# Mutating an antibody Fv against a DUF2470 protein

The target is a DUF2470 domain-containing protein from an Actinomycetes bacterium.

Target sequence: MSFDPEIVAGVCGYMNSNQAENNVFMVQWLGERREATSATMIGFDETGVDFSARVGDEETVVRLPWTHEISTRDEVREQLFVLLDRAMQVYEP

Starting Fv, with heavy chain (HC) and light chain (LC) each numbered sequentially: VH: EVQLVESGGGLVQPGGSLRLSCAASGLTIEYDDMRWVRQAPGKGLEWVSLIKYSGRTNYADSVKGRFIISRHNSKNILYLQMNSLRAEDTAVYFCARDEFDKGLDVWGQGTAVTVSA VL: DIQLTQSPSFLSASVGDRVTITCRASQGINNLLAWYQQKPGRAPKLLIYAASILQSGVPSRFSGSGSGTVFTLTISSLQPEDFATYYCQQLYSFPFTFGQGTKLEIK

All structures and effects here are computed, not measured, so real binding may differ.

## Candidate 1

If we introduce HC D33→E and LC F94→Y, we see looser predicted binding. The original residues only graze the target, HC D33 at R77 and LC F94 at N18. Both replacements are slightly larger, but the variant cannot be placed reliably, so crowding is only a guess. The starting design remains the running best.

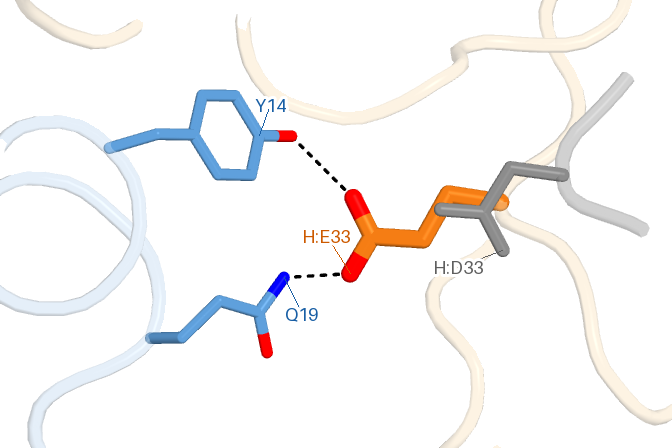
HC D33→E near target Y14 and Q19, with the old side chain gray, the new one orange and target residues blue. The close-ups each come from a single predicted structure, whose polar contacts are dashed; the description keeps to bonds found in a majority of the models.

## Candidate 2

Taken together, HC D33→S and HC F100→L appear binding-neutral in the prediction. In CDR-H3, HC F100 lies against target Y14, M15, R77 and F81. Leucine keeps Y14 and R77 and trades the others for V11, suggesting that a smaller hydrophobe can serve here. HC S33 just brushes target Q19. Neither mutation is kept.

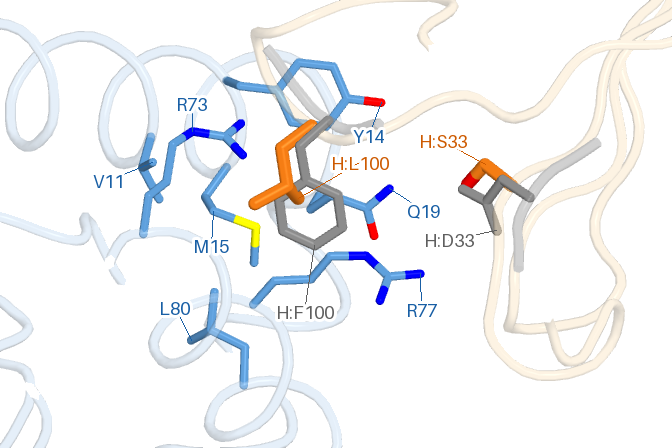
HC F100→L and HC D33→S, with target V11, Y14, M15, Q19, R73, R77 and L80.

## Candidate 3

With HC Y31→K and HC E99→D, the binder is expected to bind more tightly. HC D99 retains the glutamate's salt bridges to target R73 and R77 and its backbone hydrogen bond to R73, so the shorter acid still reaches both arginines. HC 31 stays marginal, while HC Y53 gains packing against target D85. The contacts don't say which mutation helps, and both enter the running best.

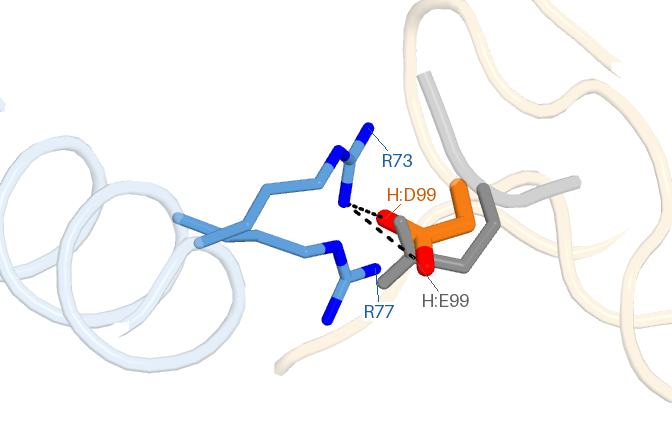
HC E99→D with target R73 and R77.

## Candidate 4

Carrying LC L91→T and LC F96→R, the binder is predicted to be impaired relative to the running best. Both sit in CDR-L3. The backbone hydrogen bond from LC 91 to target N18 disappears, and arginine fails to reproduce the ring's packing against target Y14 and N18. Either loss could explain the drop, and the pair is discarded.

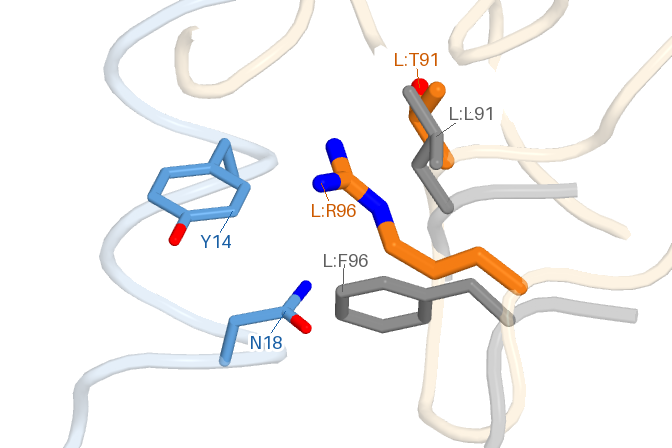
LC L91→T and LC F96→R with target Y14 and N18.

## Candidate 5

The binder is changed by HC D98→E and LC F96→W, and what follows is a predicted enhancement of binding. HC D98 offered a backbone hydrogen bond to target R77, whereas the longer glutamate touches target Y14 and hydrogen-bonds to it. Tryptophan preserves the packing against target Y14 and N18 and, bringing an indole NH, adds a hydrogen bond to N18. Either may contribute, and both join the running best.

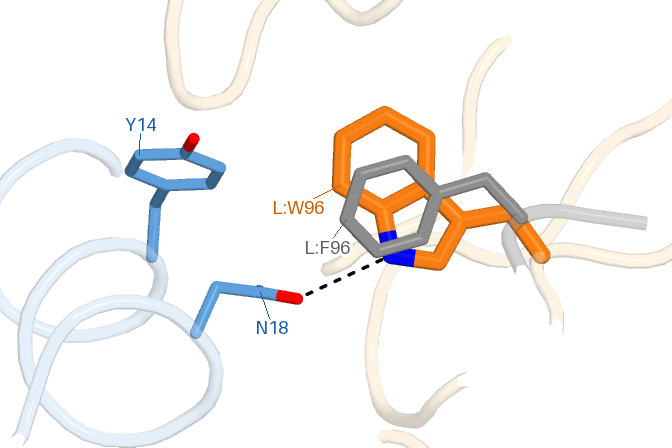
LC F96→W with target Y14 and N18.

## Candidate 6

After HC F100→N and LC S52→K, the modelled interface is plausibly much less stable. No dependable bound structure emerges. LC S52 hardly reaches target E6, but HC F100 nestles among target V11, Y14, M15, R77, L80 and F81. A small polar amide in that largely hydrophobic pocket is the likelier problem. We keep neither.

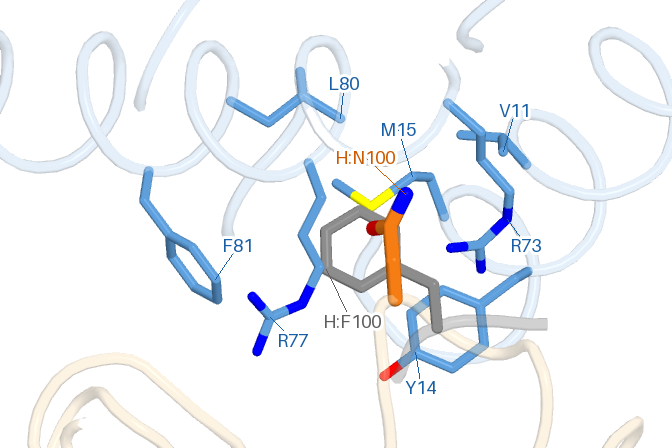
HC F100→N overlaid on the earlier design's pose, with target V11, Y14, M15, R73, R77, L80 and F81.

## Candidate 7

If we introduce HC R56→I and LC W96→Y, the prediction is looser binding. Isoleucine in CDR-H2 still touches target E21 but cannot form the arginine's salt bridge, although HC K52 picks one up. Tyrosine holds on to target N18, hydrogen bond included, but loses Y14. That lost aromatic contact may matter, though HC 56 could share the blame. The running best stands.

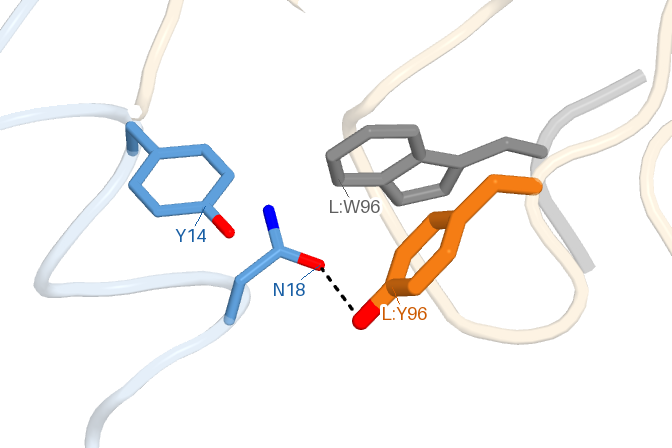
LC W96→Y with target Y14 and N18.

## Candidate 8

As a pair, HC Y53→R and LC Y49→G are predicted to disfavor binding. HC Y53 spreads across target F81, L84 and M88 and hydrogen-bonds to D85. Arginine makes a salt bridge to D85 but covers only F81, which looks like a poor trade on a hydrophobic patch. Glycine also removes a faint framework contact with target R73. Both are dropped.

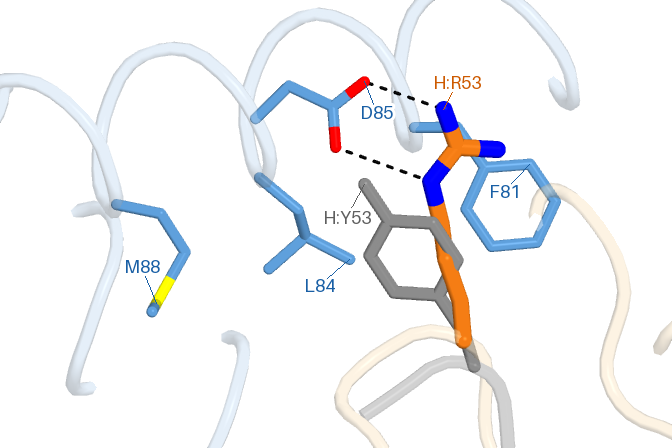
HC Y53→R with target F81, L84, D85 and M88.

## Candidate 9

With HC D33→N and HC K102→R, the binder is expected to bind about as tightly. HC K102 rests against target R73 despite their like charges. Arginine stays near R73 and gains a salt bridge to target D74, while HC N33 loses the aspartate's hydrogen bond to target Q19. These changes may cancel, and neither is adopted.

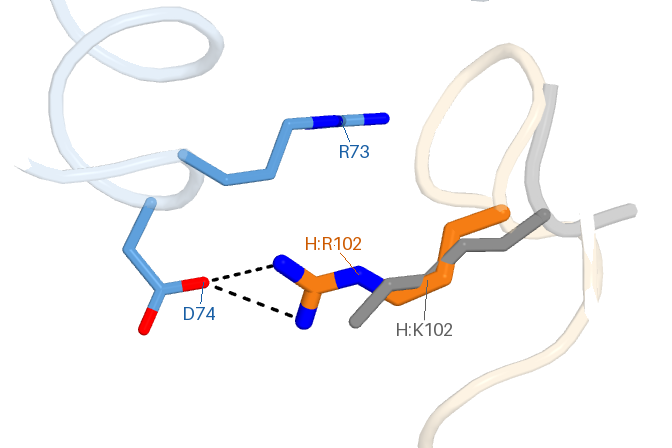
HC K102→R with target R73 and D74.

## Candidate 10

Carrying HC E98→A and HC K102→S, the binder is greatly impaired in predicted binding against the running best. Alanine gives up both the hydrogen bond and the packing with target Y14, and serine scarcely reaches target R73. These CDR-H3 positions may need longer side chains, though their effects can't be separated. The running best is unchanged.

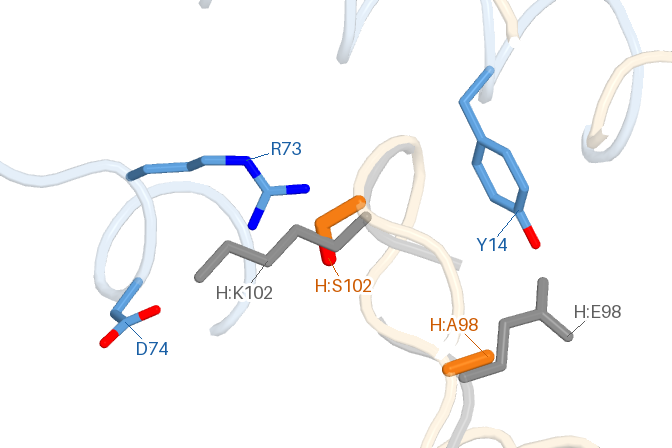
HC E98→A and HC K102→S with target Y14, R73 and D74.

## Candidate 11

The binder is changed by HC Y53→H and HC K102→N, and severe impairment of binding is predicted. There is no trustworthy pose to inspect. Histidine is smaller and more polar than the tyrosine covering target F81, L84 and M88, and asparagine lacks the long chain that lay against target R73. Either could be responsible, and neither goes forward.

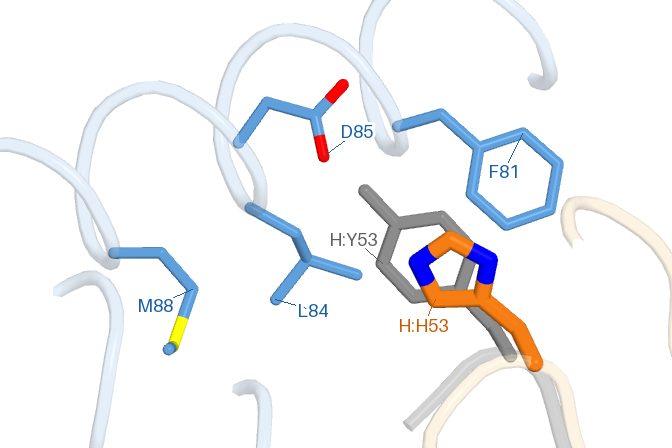
HC Y53→H with target F81, L84, D85 and M88.

## Candidate 12

The modelled interface after HC K52→R and HC R97→N is plausibly as stable as before. HC K52 only skims target N18 and Q19, while arginine hydrogen-bonds to Y14 and leans on Q19. HC N97 removes a positive charge near target R77. Both sound helpful, but LC W96 loses its packing against target Y14, perhaps offsetting them. We leave both out.

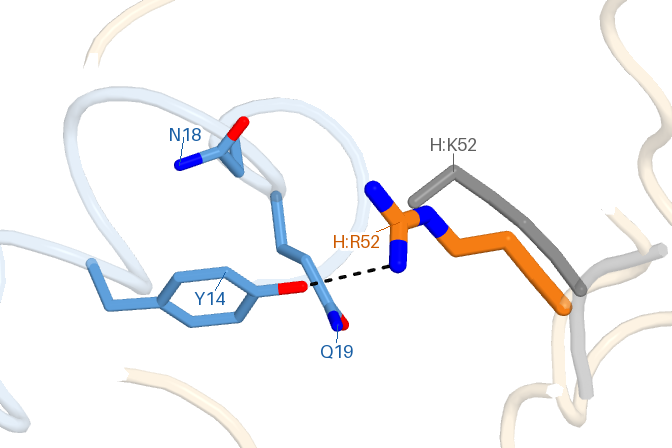
HC K52→R with target Y14, N18 and Q19.

## Candidate 13

If we introduce HC D32→K and LC L32→F, we see far looser predicted binding. The complex no longer models convincingly. In CDR-H1, HC D32 forms a salt bridge with target R77, so lysine would turn attraction into repulsion. LC L32 sits against target G13 and Y14, where a bulkier ring might not fit. Both are set aside.

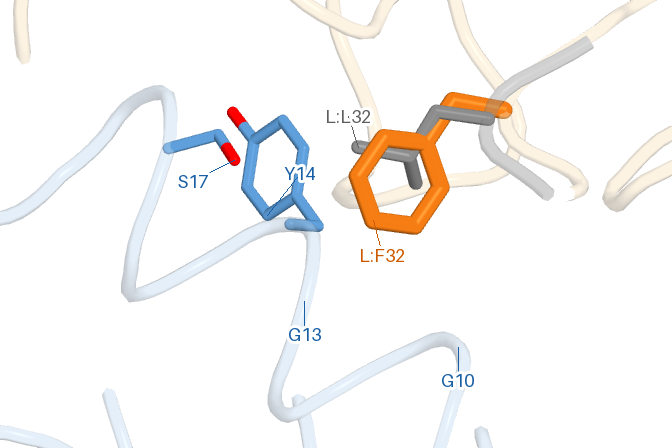
LC L32→F with target G10, G13, Y14 and S17.

## Candidate 14

Taken together, HC K31→E and LC Y92→F are predicted to be binding-neutral. In the running best, HC K31 has come to form a salt bridge with target D85. Glutamate loses it at no apparent net cost, suggesting that it is dispensable. LC 92 only brushes target S17 with either ring. Neither mutation is retained here.

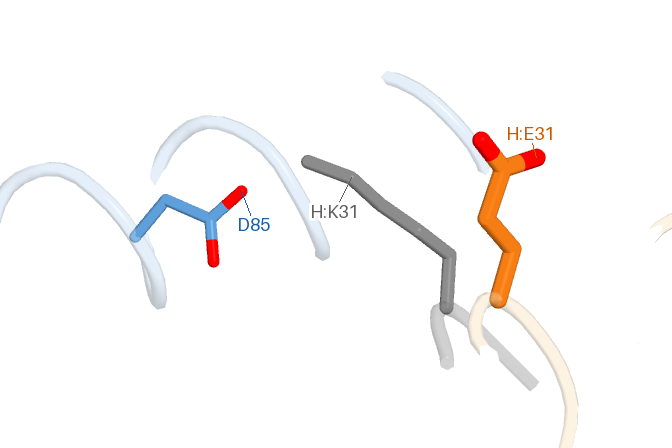
HC K31→E with target D85.

## Candidate 15

With LC N31→T and LC L91→N, the binder is expected to bind about as tightly. Threonine loses only a glancing contact with target G10. LC N91 keeps the backbone hydrogen bond to target N18, unlike the earlier threonine variant at LC 91, so that bond may matter more than the leucine itself. The running best stays.

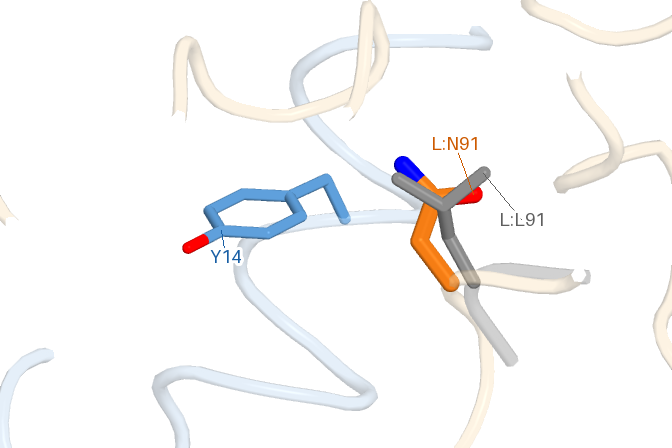
LC L91→N with target Y14.

## Candidate 16

Carrying HC D99→Y and HC D101→T, the binder falls far below the running best in predicted binding. No credible pose is found. HC D99 pairs with target R73 and R77, and HC D101 pairs with R73 while touching G10 and V11. Neutral replacements cannot form those salt bridges, which probably explains the drop. Both are discarded.

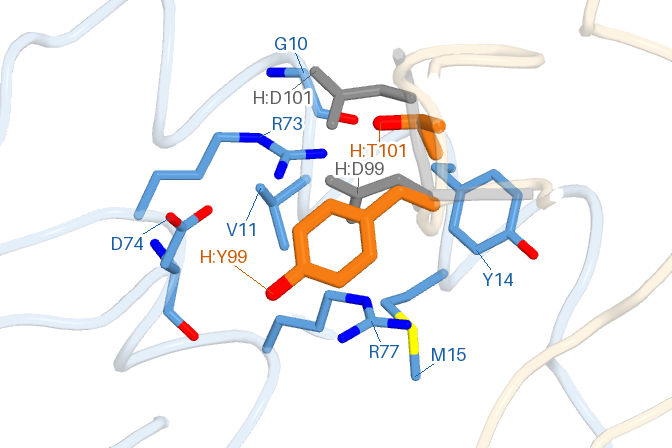
HC D99→Y and HC D101→T overlaid on the earlier design's pose, with target G10, V11, Y14, M15, R73, D74 and R77.

## Candidate 17

The binder is changed by HC L104→P and LC Y92→F, and a large enhancement of binding is predicted. Local contacts don't explain it: HC 104 has no lasting target contact before or after, and LC 92 still only grazes target S17 and N18. Elsewhere, HC D33 gains packing against target F81, and HC K52 engages Q19 and forms a salt bridge with E21.

Since LC Y92→F was part of a neutral pair earlier, the proline is the likelier cause, perhaps by constraining CDR-H3, but it is never tested alone. Both enter the running best.

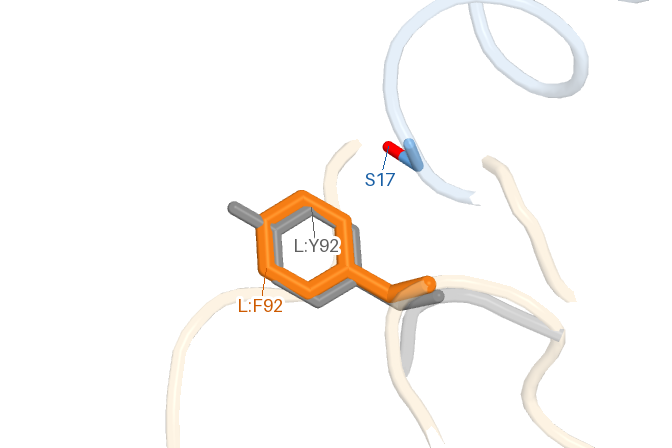
LC Y92→F with target S17.

## Candidate 18

After HC F100→E and HC D101→Q, the modelled interface is plausibly far less stable. The binder has no reliable placement. Glutamate would bury a charge in the pocket around target M15, L80 and F81, and glutamine cannot make the aspartate's salt bridge to target R73. Either could be costly, and neither is kept.

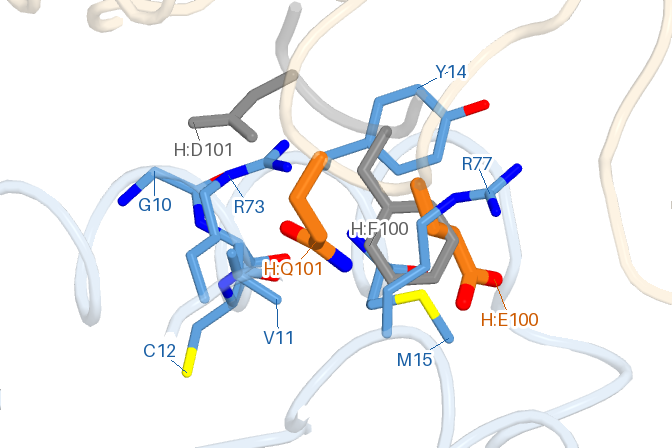
HC F100→E and HC D101→Q overlaid on the earlier design's pose, with target G10, V11, C12, Y14, M15, R73 and R77.

## What the predictions favor

The overall best is candidate 17, with a confidently modelled interface and far better predicted binding than the start. It carries HC Y31→K, D98→E, E99→D and L104→P, plus LC Y92→F and F96→W.

Final sequence: VH: EVQLVESGGGLVQPGGSLRLSCAASGLTIEKDDMRWVRQAPGKGLEWVSLIKYSGRTNYADSVKGRFIISRHNSKNILYLQMNSLRAEDTAVYFCAREDFDKGPDVWGQGTAVTVSA VL: DIQLTQSPSFLSASVGDRVTITCRASQGINNLLAWYQQKPGRAPKLLIYAASILQSGVPSRFSGSGSGTVFTLTISSLQPEDFATYYCQQLFSFPWTFGQGTKLEIK

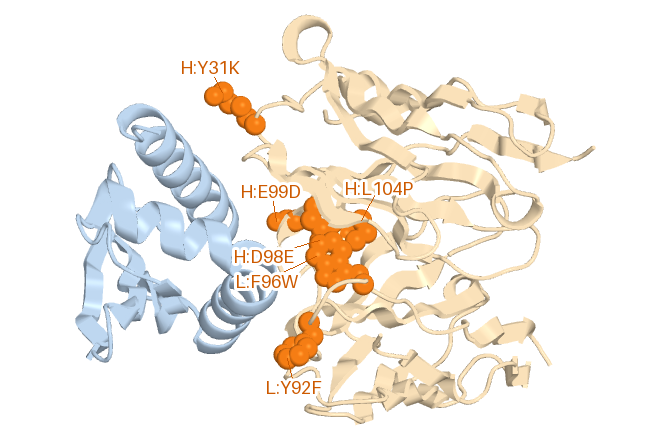
The final complex, target pale blue and binder pale orange, with side chains that differ from the start as orange spheres.

Because the mutations come in pairs, preferences at single positions are inferences. The predictions favor a hydrophobe at HC 100, phenylalanine or possibly leucine, in the pocket lined by target V11, Y14, M15, L80 and F81. Around it, they favor acids at HC 32, 99 and 101 to meet target R73 and R77, with a long lysine or arginine at HC 102.

Target Y14 and N18 suit glutamate at HC 98, tryptophan at LC 96 and a backbone hydrogen bond from LC 91. Tyrosine at HC 53 covers target F81, L84 and M88 while hydrogen-bonding to D85, and basic residues at HC 52 and 56 complement target E21. Proline at HC 104 is worth keeping despite lying outside the contact surface.

The predictions argue against polar or charged residues at HC 100, neutralizing or reversing the acids facing the target's arginines, shortening HC 98 and 102, and replacing HC Y53 or LC W96.